Engineer: The target is an AtpZ/AtpI family protein from Sphingobacteriaceae: MKPKRDRSDFQKEGKAYVYYTGLGFQMIATIGVFAFIGYKIDMAKKGDVGIYTGLFSLVGVCVSLYSTIRSVLNKK

The starting design is an 80-residue minibinder: SKEELLAIAEVIAHIAERVARGLQRELIEEIEELERRAPDDPEARRRIAELRIVLPPQNAAIEFALELFFFSVRRAINND

Here is the predicted structure of the unmutated complex.
Amino acid sequence: MKPKRDRSDFQKEGKAYVYYTGLGFQMIATIGVFAFIGYKIDMAKKGDVGIYTGLFSLVGVCVSLYSTIRSVLNKK
Amino acid sequence: SKEELLAIAEVIAHIAERVARGLQRELIEEIEELERRAPDDPEARRRIAELRIVLPPQNAAIEFALELFFFSVRRAINND
């Protein structure tokens, strides 16, 4: 005899948790990619962190928010 | 001149934050609609909980990006 509800609920909760945790990681990765692009531009121009790193970071957070919100609102 | 650059940076940061918060509003409105439409539906309640999980990481990401932006601005100004 096995506990009926625990196995099924655990599987569903595990998948949902991984999905939403993965969205958080995706946001950080998106921001990081944009910031890195800005960093490379700054290194080519000044050899140090400058304004492009910051500007691309702002764009990155907006892109990551849009992508994440569209992903979760379209999830069925 | 440095004061002018900082003022421009504050305007840019304010605009970016308003855009980010505007994007979040779509998610918050969906949560509120589900709460209004089906308060006793277990499926709707589960969906609300799932959507609420994303808000704290988003808030942290917005704040982090704003802090990094101002760090970059100050770095650019002081290196001149």
């Amino acid at each position: 005899m096995k506990p009926k509800r625990d196995r099924s609920d655990f599987q569903k909760e595990g998948k949902a948790y991984v999905y939403y945790t993965g969205l958080g990681f995706q946001m950080i990765a998106t921001i990081g990619v944009f910031a890195f692009i800005g960093y490379k531009i700054d290194m080519a121009k000044k050899g140090d962190v400058g304004i492009y790193t910051g500007l691309f970071s702002l764009v990155g957070v907006c892109v990551s928010l849009y992508s994440t919100i569209r992903s979760v609102l379209n999830k069925k | 001149s440095k004061e002018e650059l900082l003022a421009i940076a504050e305007v840019i940061a304010h605009i970016a934050e308003r855009v980010a918060r505007g994007l979040q509003r779509e998610l918050i409105e969906e949560i509120e609609e589900l709460e209004r439409r089906a308060p006793d539906d277990p499926e709707a309640r589960r969906r609300i909980a799932e959507l609420r999980i994303v808000l704290p990481p988003q808030n942290a990401a917005i704040e982090f990006a704003l802090e990094l932006f101002f760090f970059s601005v100050r770095r650019a100004i002081n290196n001149d």

How does it sit?

Analyst: Structures and outcomes here all come from prediction, with nothing measured in a lab. The binder's second helix makes most contacts, running from target Tyr20 past Met27, Leu65 and Gly54 to Asp48. Its first helix rests against target Leu58, Cys62, Tyr66 and Leu73.

Engineer: Does putting glutamate in place of binder Ala20, isoleucine in place of Leu51 and glutamine in place of Arg75 help or harm binding?

Analyst: It is predicted to harm it. Glu20 presses a charge against target Val61, Cys62 and Leu65, and Gln75 forfeits the salt bridge to target Asp48. Either could be costly. Position 51 only grazes the target, before and after.

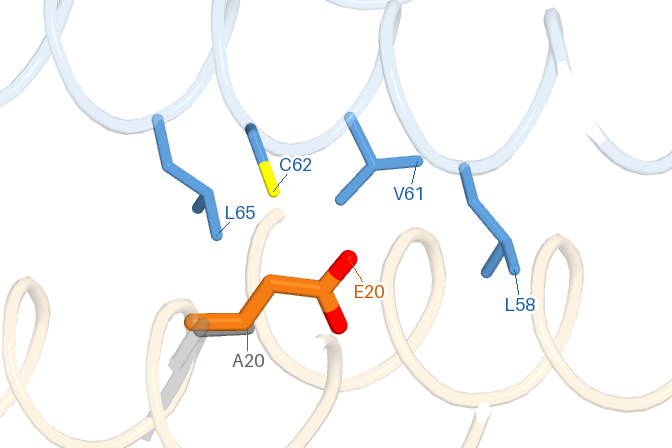
Glutamate in place of Ala20 near target Val61, Cys62 and Leu65, with the old side chain gray, the new orange and the target blue. Throughout, dashed lines are the polar contacts of just the one model drawn; the discussion ignores those that don't recur across predictions.

Engineer: How do phenylalanine in place of Leu23 and tryptophan in place of Ala76 affect the bound state?

Analyst: Its predicted stability is about unchanged. Phe23 adds target Cys62 to its Tyr66 contact, and Trp76 reaches target Ile51 as well as Gly50. The bulk apparently fits without paying off, so we keep the starting design.

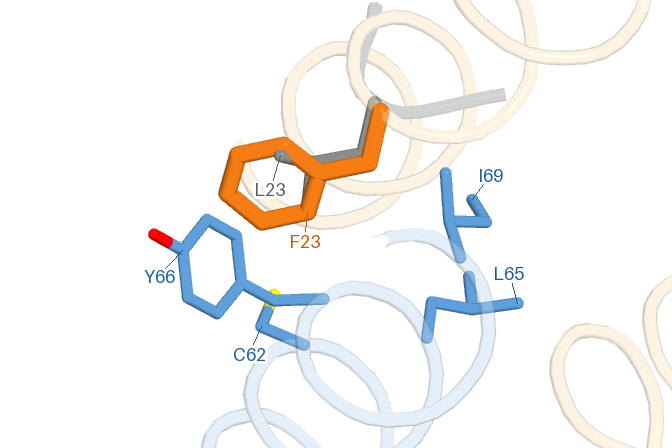
Phenylalanine in place of Leu23, with target Cys62 and Tyr66.

Engineer: Suppose I claim that glutamine in place of Pro57, with isoleucine in place of Leu68, makes a better binder. Do you agree?

Analyst: Yes, it is predicted to bind better and becomes the working design. Pro57 had no lasting contact, whereas Gln57 hydrogen-bonds to the target backbone at Tyr20 and Gly24. Removing proline may also steady the helix. Ile68 still meets target Ser57, and the residues between gain contacts with target Met27, Ile28 and Ile31. The two mutations share the credit.

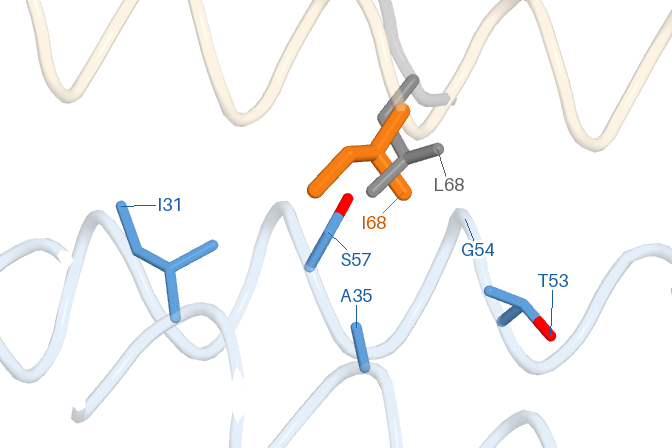
Isoleucine in place of Leu68, with target Ile31, Ala35 and Ser57.

Engineer: Is the mutant with phenylalanine in place of Ile12, tyrosine in place of Ala61 and leucine in place of Ile62 a poorer binder?

Analyst: Yes, far poorer in the prediction. Phe12 settles on target Leu55, and Tyr61 spreads from target Met27 to Gly24, Ile28 and Ile31. But Gln57 loses its bond to target Gly24, and position 62 loses target Leu65. The tyrosine may crowd a close fit.

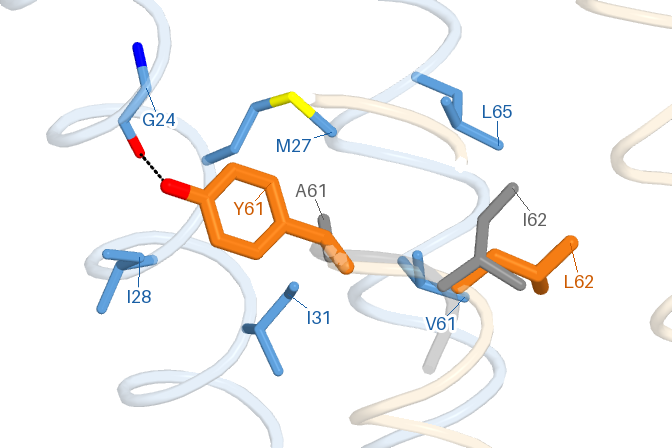
Tyrosine in place of Ala61 and leucine in place of Ile62, with target Gly24, Met27 and Leu65.

Engineer: Do phenylalanine in place of Ala65, tyrosine in place of Phe69 and isoleucine in place of Ser72 compromise recognition?

Analyst: Yes, predicted recognition suffers badly. Tyr69 keeps the old contacts, but Phe65 loses target Ser57, and Ile72 gives up hydrogen bonds to the target backbone at Gly50 and Gly54. Binder Ala61 and Phe64 lose contacts too, suggesting that bulk pushes the helices apart.

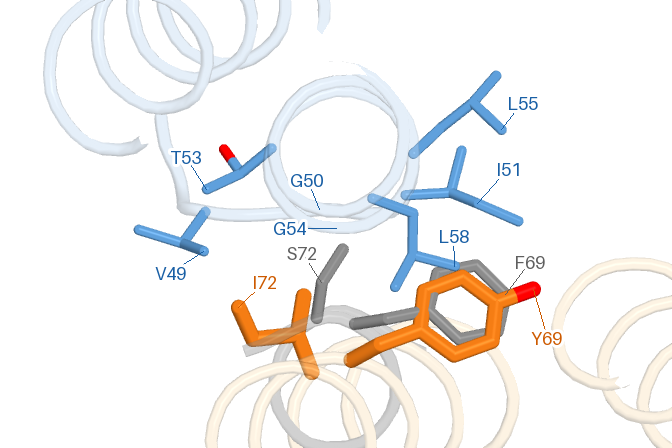
Isoleucine in place of Ser72 and tyrosine in place of Phe69, with target Gly50, Gly54 and Leu58.

Engineer: Do valine in place of Arg47 and threonine in place of Gln57 help or harm?

Analyst: They greatly harm predicted binding. Arg47's hydrogen bonds to target Tyr20 and Val72 vanish, as do Gln57's to the target backbone. Valine cannot make such side-chain bonds, and threonine is probably too short.

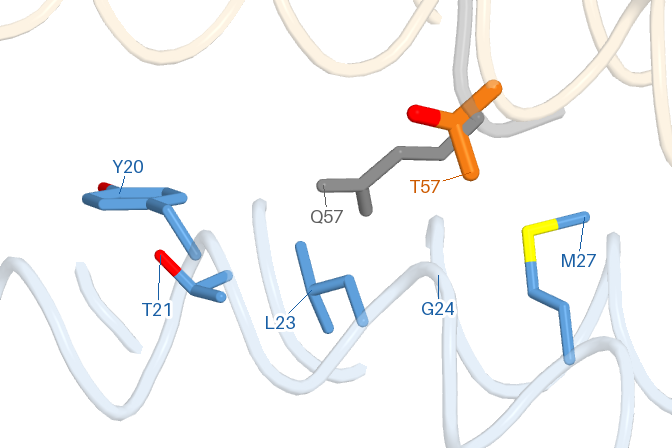
Threonine in place of Gln57, with target Tyr20 and Gly24.

Engineer: What happens to the bound state with valine in place of Glu50, phenylalanine in place of Leu51 and leucine in place of Phe69?

Analyst: It is predicted to be strongly destabilised, with no reliable placement of the binder. The old residues hydrogen-bonded to target Tyr20, touched Val72, and covered Gly54 and Leu58, respectively. I cannot tell which change matters most.

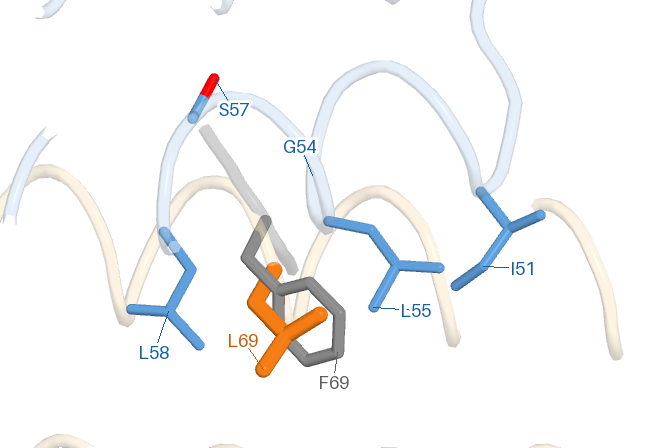
Leucine in place of Phe69, with target Gly54 and Leu58.

Engineer: Would you agree that glycine in place of Ala65, with leucine in place of Val73, binds better?

Analyst: No, it is predicted to be about equal, so the working design stays. Gly65 loses packing against target Ile31 and Val61 but keeps the backbone hydrogen bond to Ser57. Position 73 merely brushes target Ile51 either way.

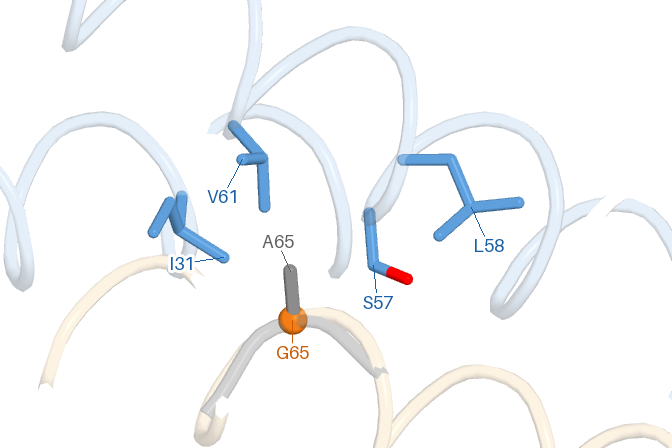
Glycine in place of Ala65, with target Ile31, Ser57 and Val61.

Engineer: Do isoleucine in place of Gln58 and serine in place of Phe69 make a poorer binder?

Analyst: Yes, a much poorer one, as modelled. Ile58 adds a contact with target Ile69, but Ser69 no longer covers target Gly54. Glycine leaves a hollow that a ring can fill, so I suspect the serine.

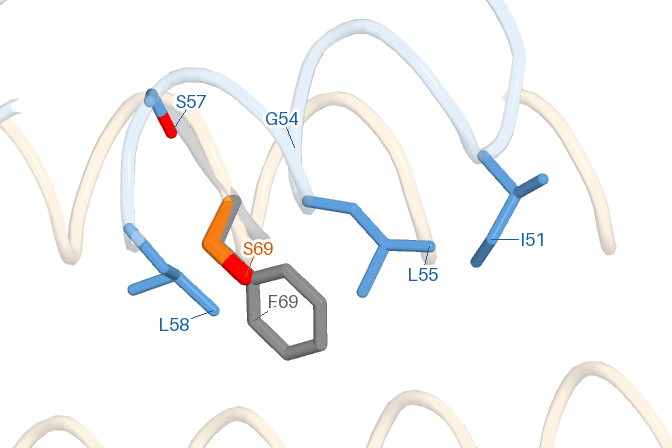
Serine in place of Phe69, with target Gly54 and Leu58.

Engineer: Is recognition compromised by tyrosine in place of Gln24, histidine in place of Ala61 and threonine in place of Ile62?

Analyst: Severely, by prediction, and no dependable pose emerges. Gln24 hardly reached the target, while Ala61 met target Met27 and Ile62 met Val61 and Leu65. More polar side chains may not suit that greasy patch.

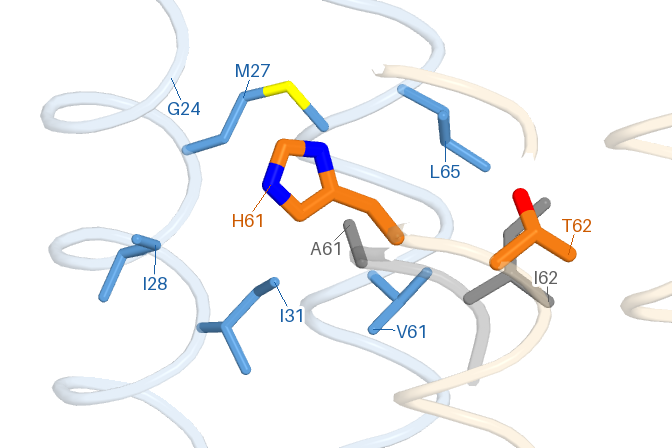
Histidine in place of Ala61 and threonine in place of Ile62, with target Met27, Val61 and Leu65.

Engineer: Do glutamine in place of Ile53 and arginine in place of Gln58 help or harm?

Analyst: They do great predicted harm, leaving the pose uncertain. Ile53 lay against target Tyr20, and Gln58 against target Met27 and Leu65, where a long, charged arginine is plausibly unwelcome.

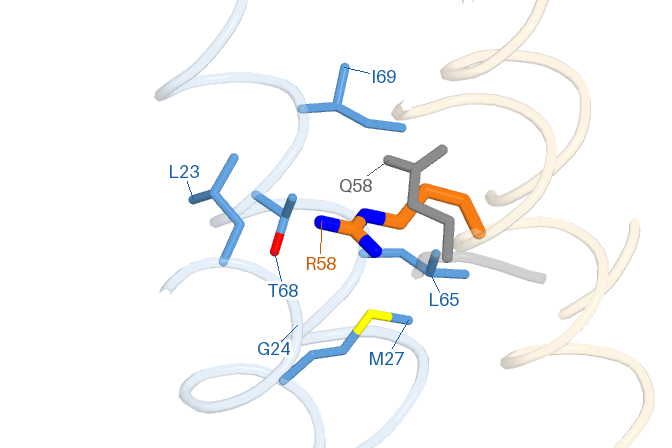
Arginine in place of Gln58, with target Met27 and Leu65.

Engineer: How does the bound state respond to glutamate in place of Leu23, phenylalanine in place of Gln58 and isoleucine in place of Arg75?

Analyst: It is predicted to be destabilised. Phe58 additionally reaches target Thr68 and Ile69, but Glu23 loses target Cys62 and brings charge beside Leu65, while Ile75 drops the salt bridge to target Asp48. Those costs may outweigh the added packing.

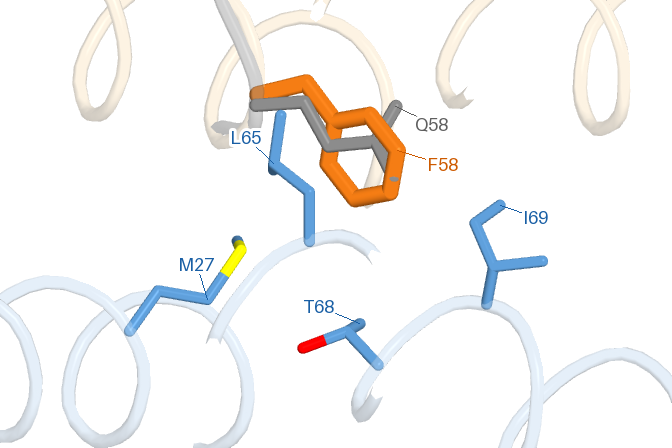
Phenylalanine in place of Gln58, with target Met27, Leu65, Thr68 and Ile69.

Engineer: Say I claim that proline in place of Glu26, threonine in place of Gln58 and alanine in place of Ser72 improve binding. Agree or disagree?

Analyst: Agree: predicted binding improves, and this becomes the working design. Thr58 keeps target Met27 and Leu65 and adds Ile69, which binder Leu27 now touches too. Ala72 stays on target Thr53 without serine's hydrogen bonds, so those look dispensable. Position 26 remains marginal. Compact side chains may seat better, though no mutation is isolated.

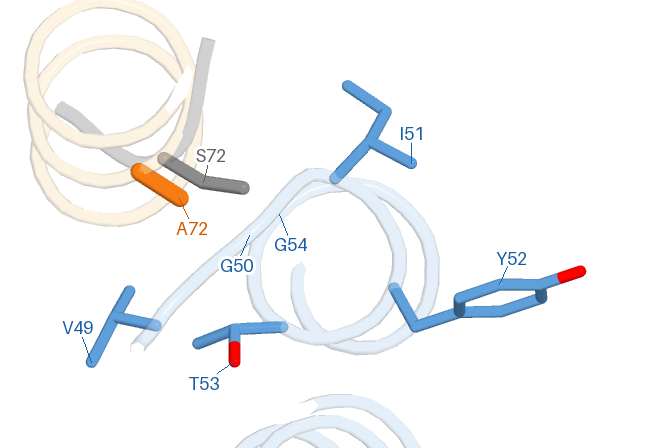
Alanine in place of Ser72, with target Gly50, Thr53 and Gly54.

Engineer: Is the mutant with tyrosine in place of both Glu30 and Ala76 a poorer binder?

Analyst: Yes, it is predicted to be poorer. Tyr30 keeps target Leu73 and adds a hydrogen bond to the Lys76 backbone, while Tyr76 stays on target Gly50. Binder Thr58 loses target Ile69, but the contacts otherwise explain little.

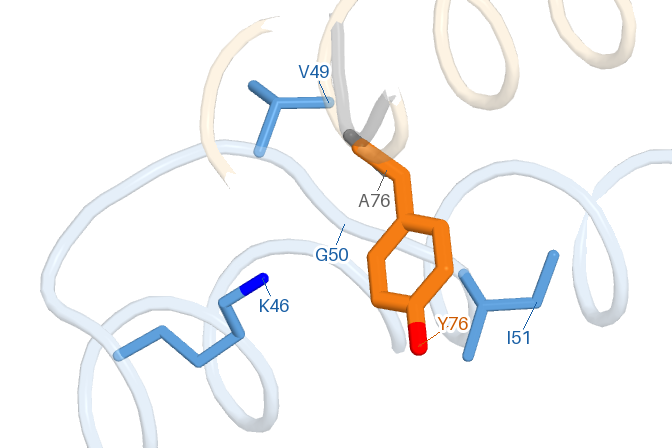
Tyrosine in place of Ala76, with target Val49, Gly50 and Ile51.

Engineer: Do tryptophan in place of Arg47, tyrosine in place of Val54 and threonine in place of Phe69 compromise recognition?

Analyst: Yes, heavily, in the model. Thr69 gains hydrogen bonds to target Gly54 and Ser57, but target Tyr20 loses its bonds from positions 47 and 50 and its packing from 54. Dismantling that cluster probably contributes.

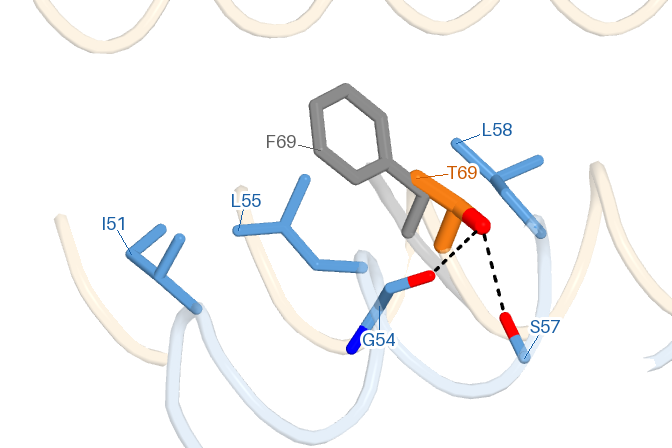
Threonine in place of Phe69, with target Gly54, Ser57 and Leu58.

Engineer: Do histidine in place of Asp40, glutamine in place of Thr58 and phenylalanine in place of Ile68 help or harm?

Analyst: They sharply harm predicted binding. Position 40 stays off the interface, and Gln58 keeps threonine's partners. Phe68 swaps target Ala35 for Thr53 and Gly54, while binder Ala61 and Phe64 lose target Met27, Ile28 and Ile31. The ring may lever that stretch away.

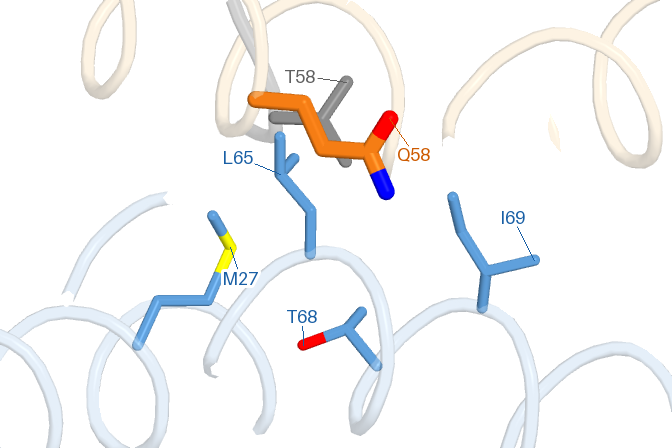
Glutamine in place of Thr58, with target Met27, Leu65 and Ile69.

Engineer: What do methionine in place of Thr58 and leucine in place of both Ala65 and Ala76 do to the bound state?

Analyst: They are predicted to destabilise it greatly, and no trustworthy pose remains. All three add bulk. Ala65 sat close against target Ile31, Ser57 and Val61, making leucine there a suspect.

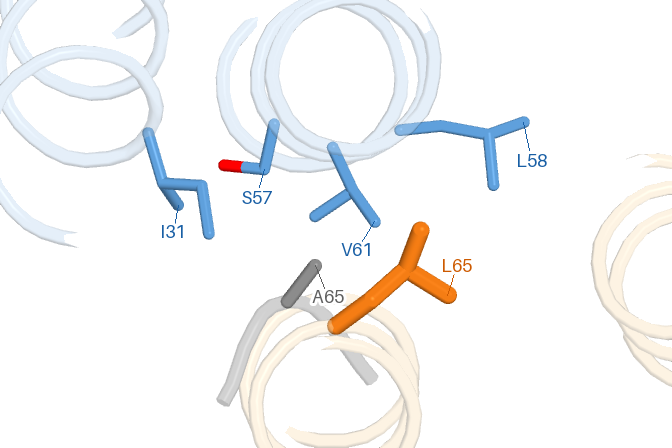
Leucine in place of Ala65, with target Ile31, Ser57 and Val61.

Engineer: Would you agree that glutamine in place of Thr58 and phenylalanine in place of Ile68, with Asp40 untouched, bind better?

Analyst: No, predicted binding is far worse. The same contacts with target Met27, Ile28 and Ile31 disappear, so the histidine was not needed for that loss. Earlier working designs held those contacts with Gln58, which points toward Phe68.

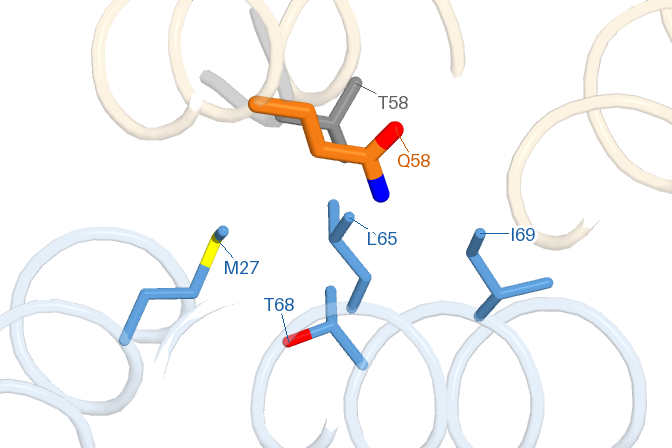
Glutamine in place of Thr58, with target Met27, Leu65, Thr68 and Ile69.

Engineer: Which design comes out best overall?

Analyst: The one carrying Pro26, Gln57, Thr58, Ile68 and Ala72, predicted to bind far better than the start, with a confidently modelled interface: SKEELLAIAEVIAHIAERVARGLQRPLIEEIEELERRAPDDPEARRRIAELRIVLPQTNAAIEFALEIFFFAVRRAINND

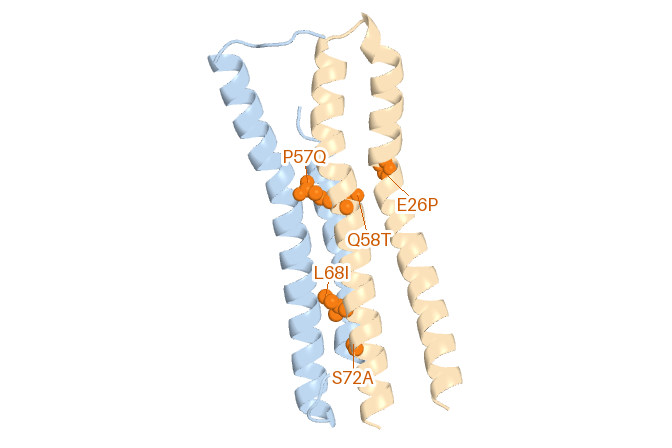
The final complex, with the target pale blue, the binder pale orange and the changed side chains as orange spheres.

Engineer: So what does this target want from a binder?

Analyst: Mutations came in groups, so single positions are inferences. The predictions favor polar anchors flanking a snug, mostly hydrophobic middle. At one end, binder Arg47, Glu50 and Gln57 hydrogen-bond around target Tyr20, with Ile53 and Val54 packed against it. At the other, binder Arg75 and Asn79 hold target Asp48.

Between them, the predictions favor compact residues at binder positions 58, 61, 65 and 72, isoleucine at 62 and 68, Phe64 against target Ile28 and Ile31, and Phe69 over target Gly54 and Leu58. They disfavor stripping the anchors, putting charge against the patch around target Leu65, and adding bulk at binder 61, 65 or 68, even when the larger side chain makes new contacts.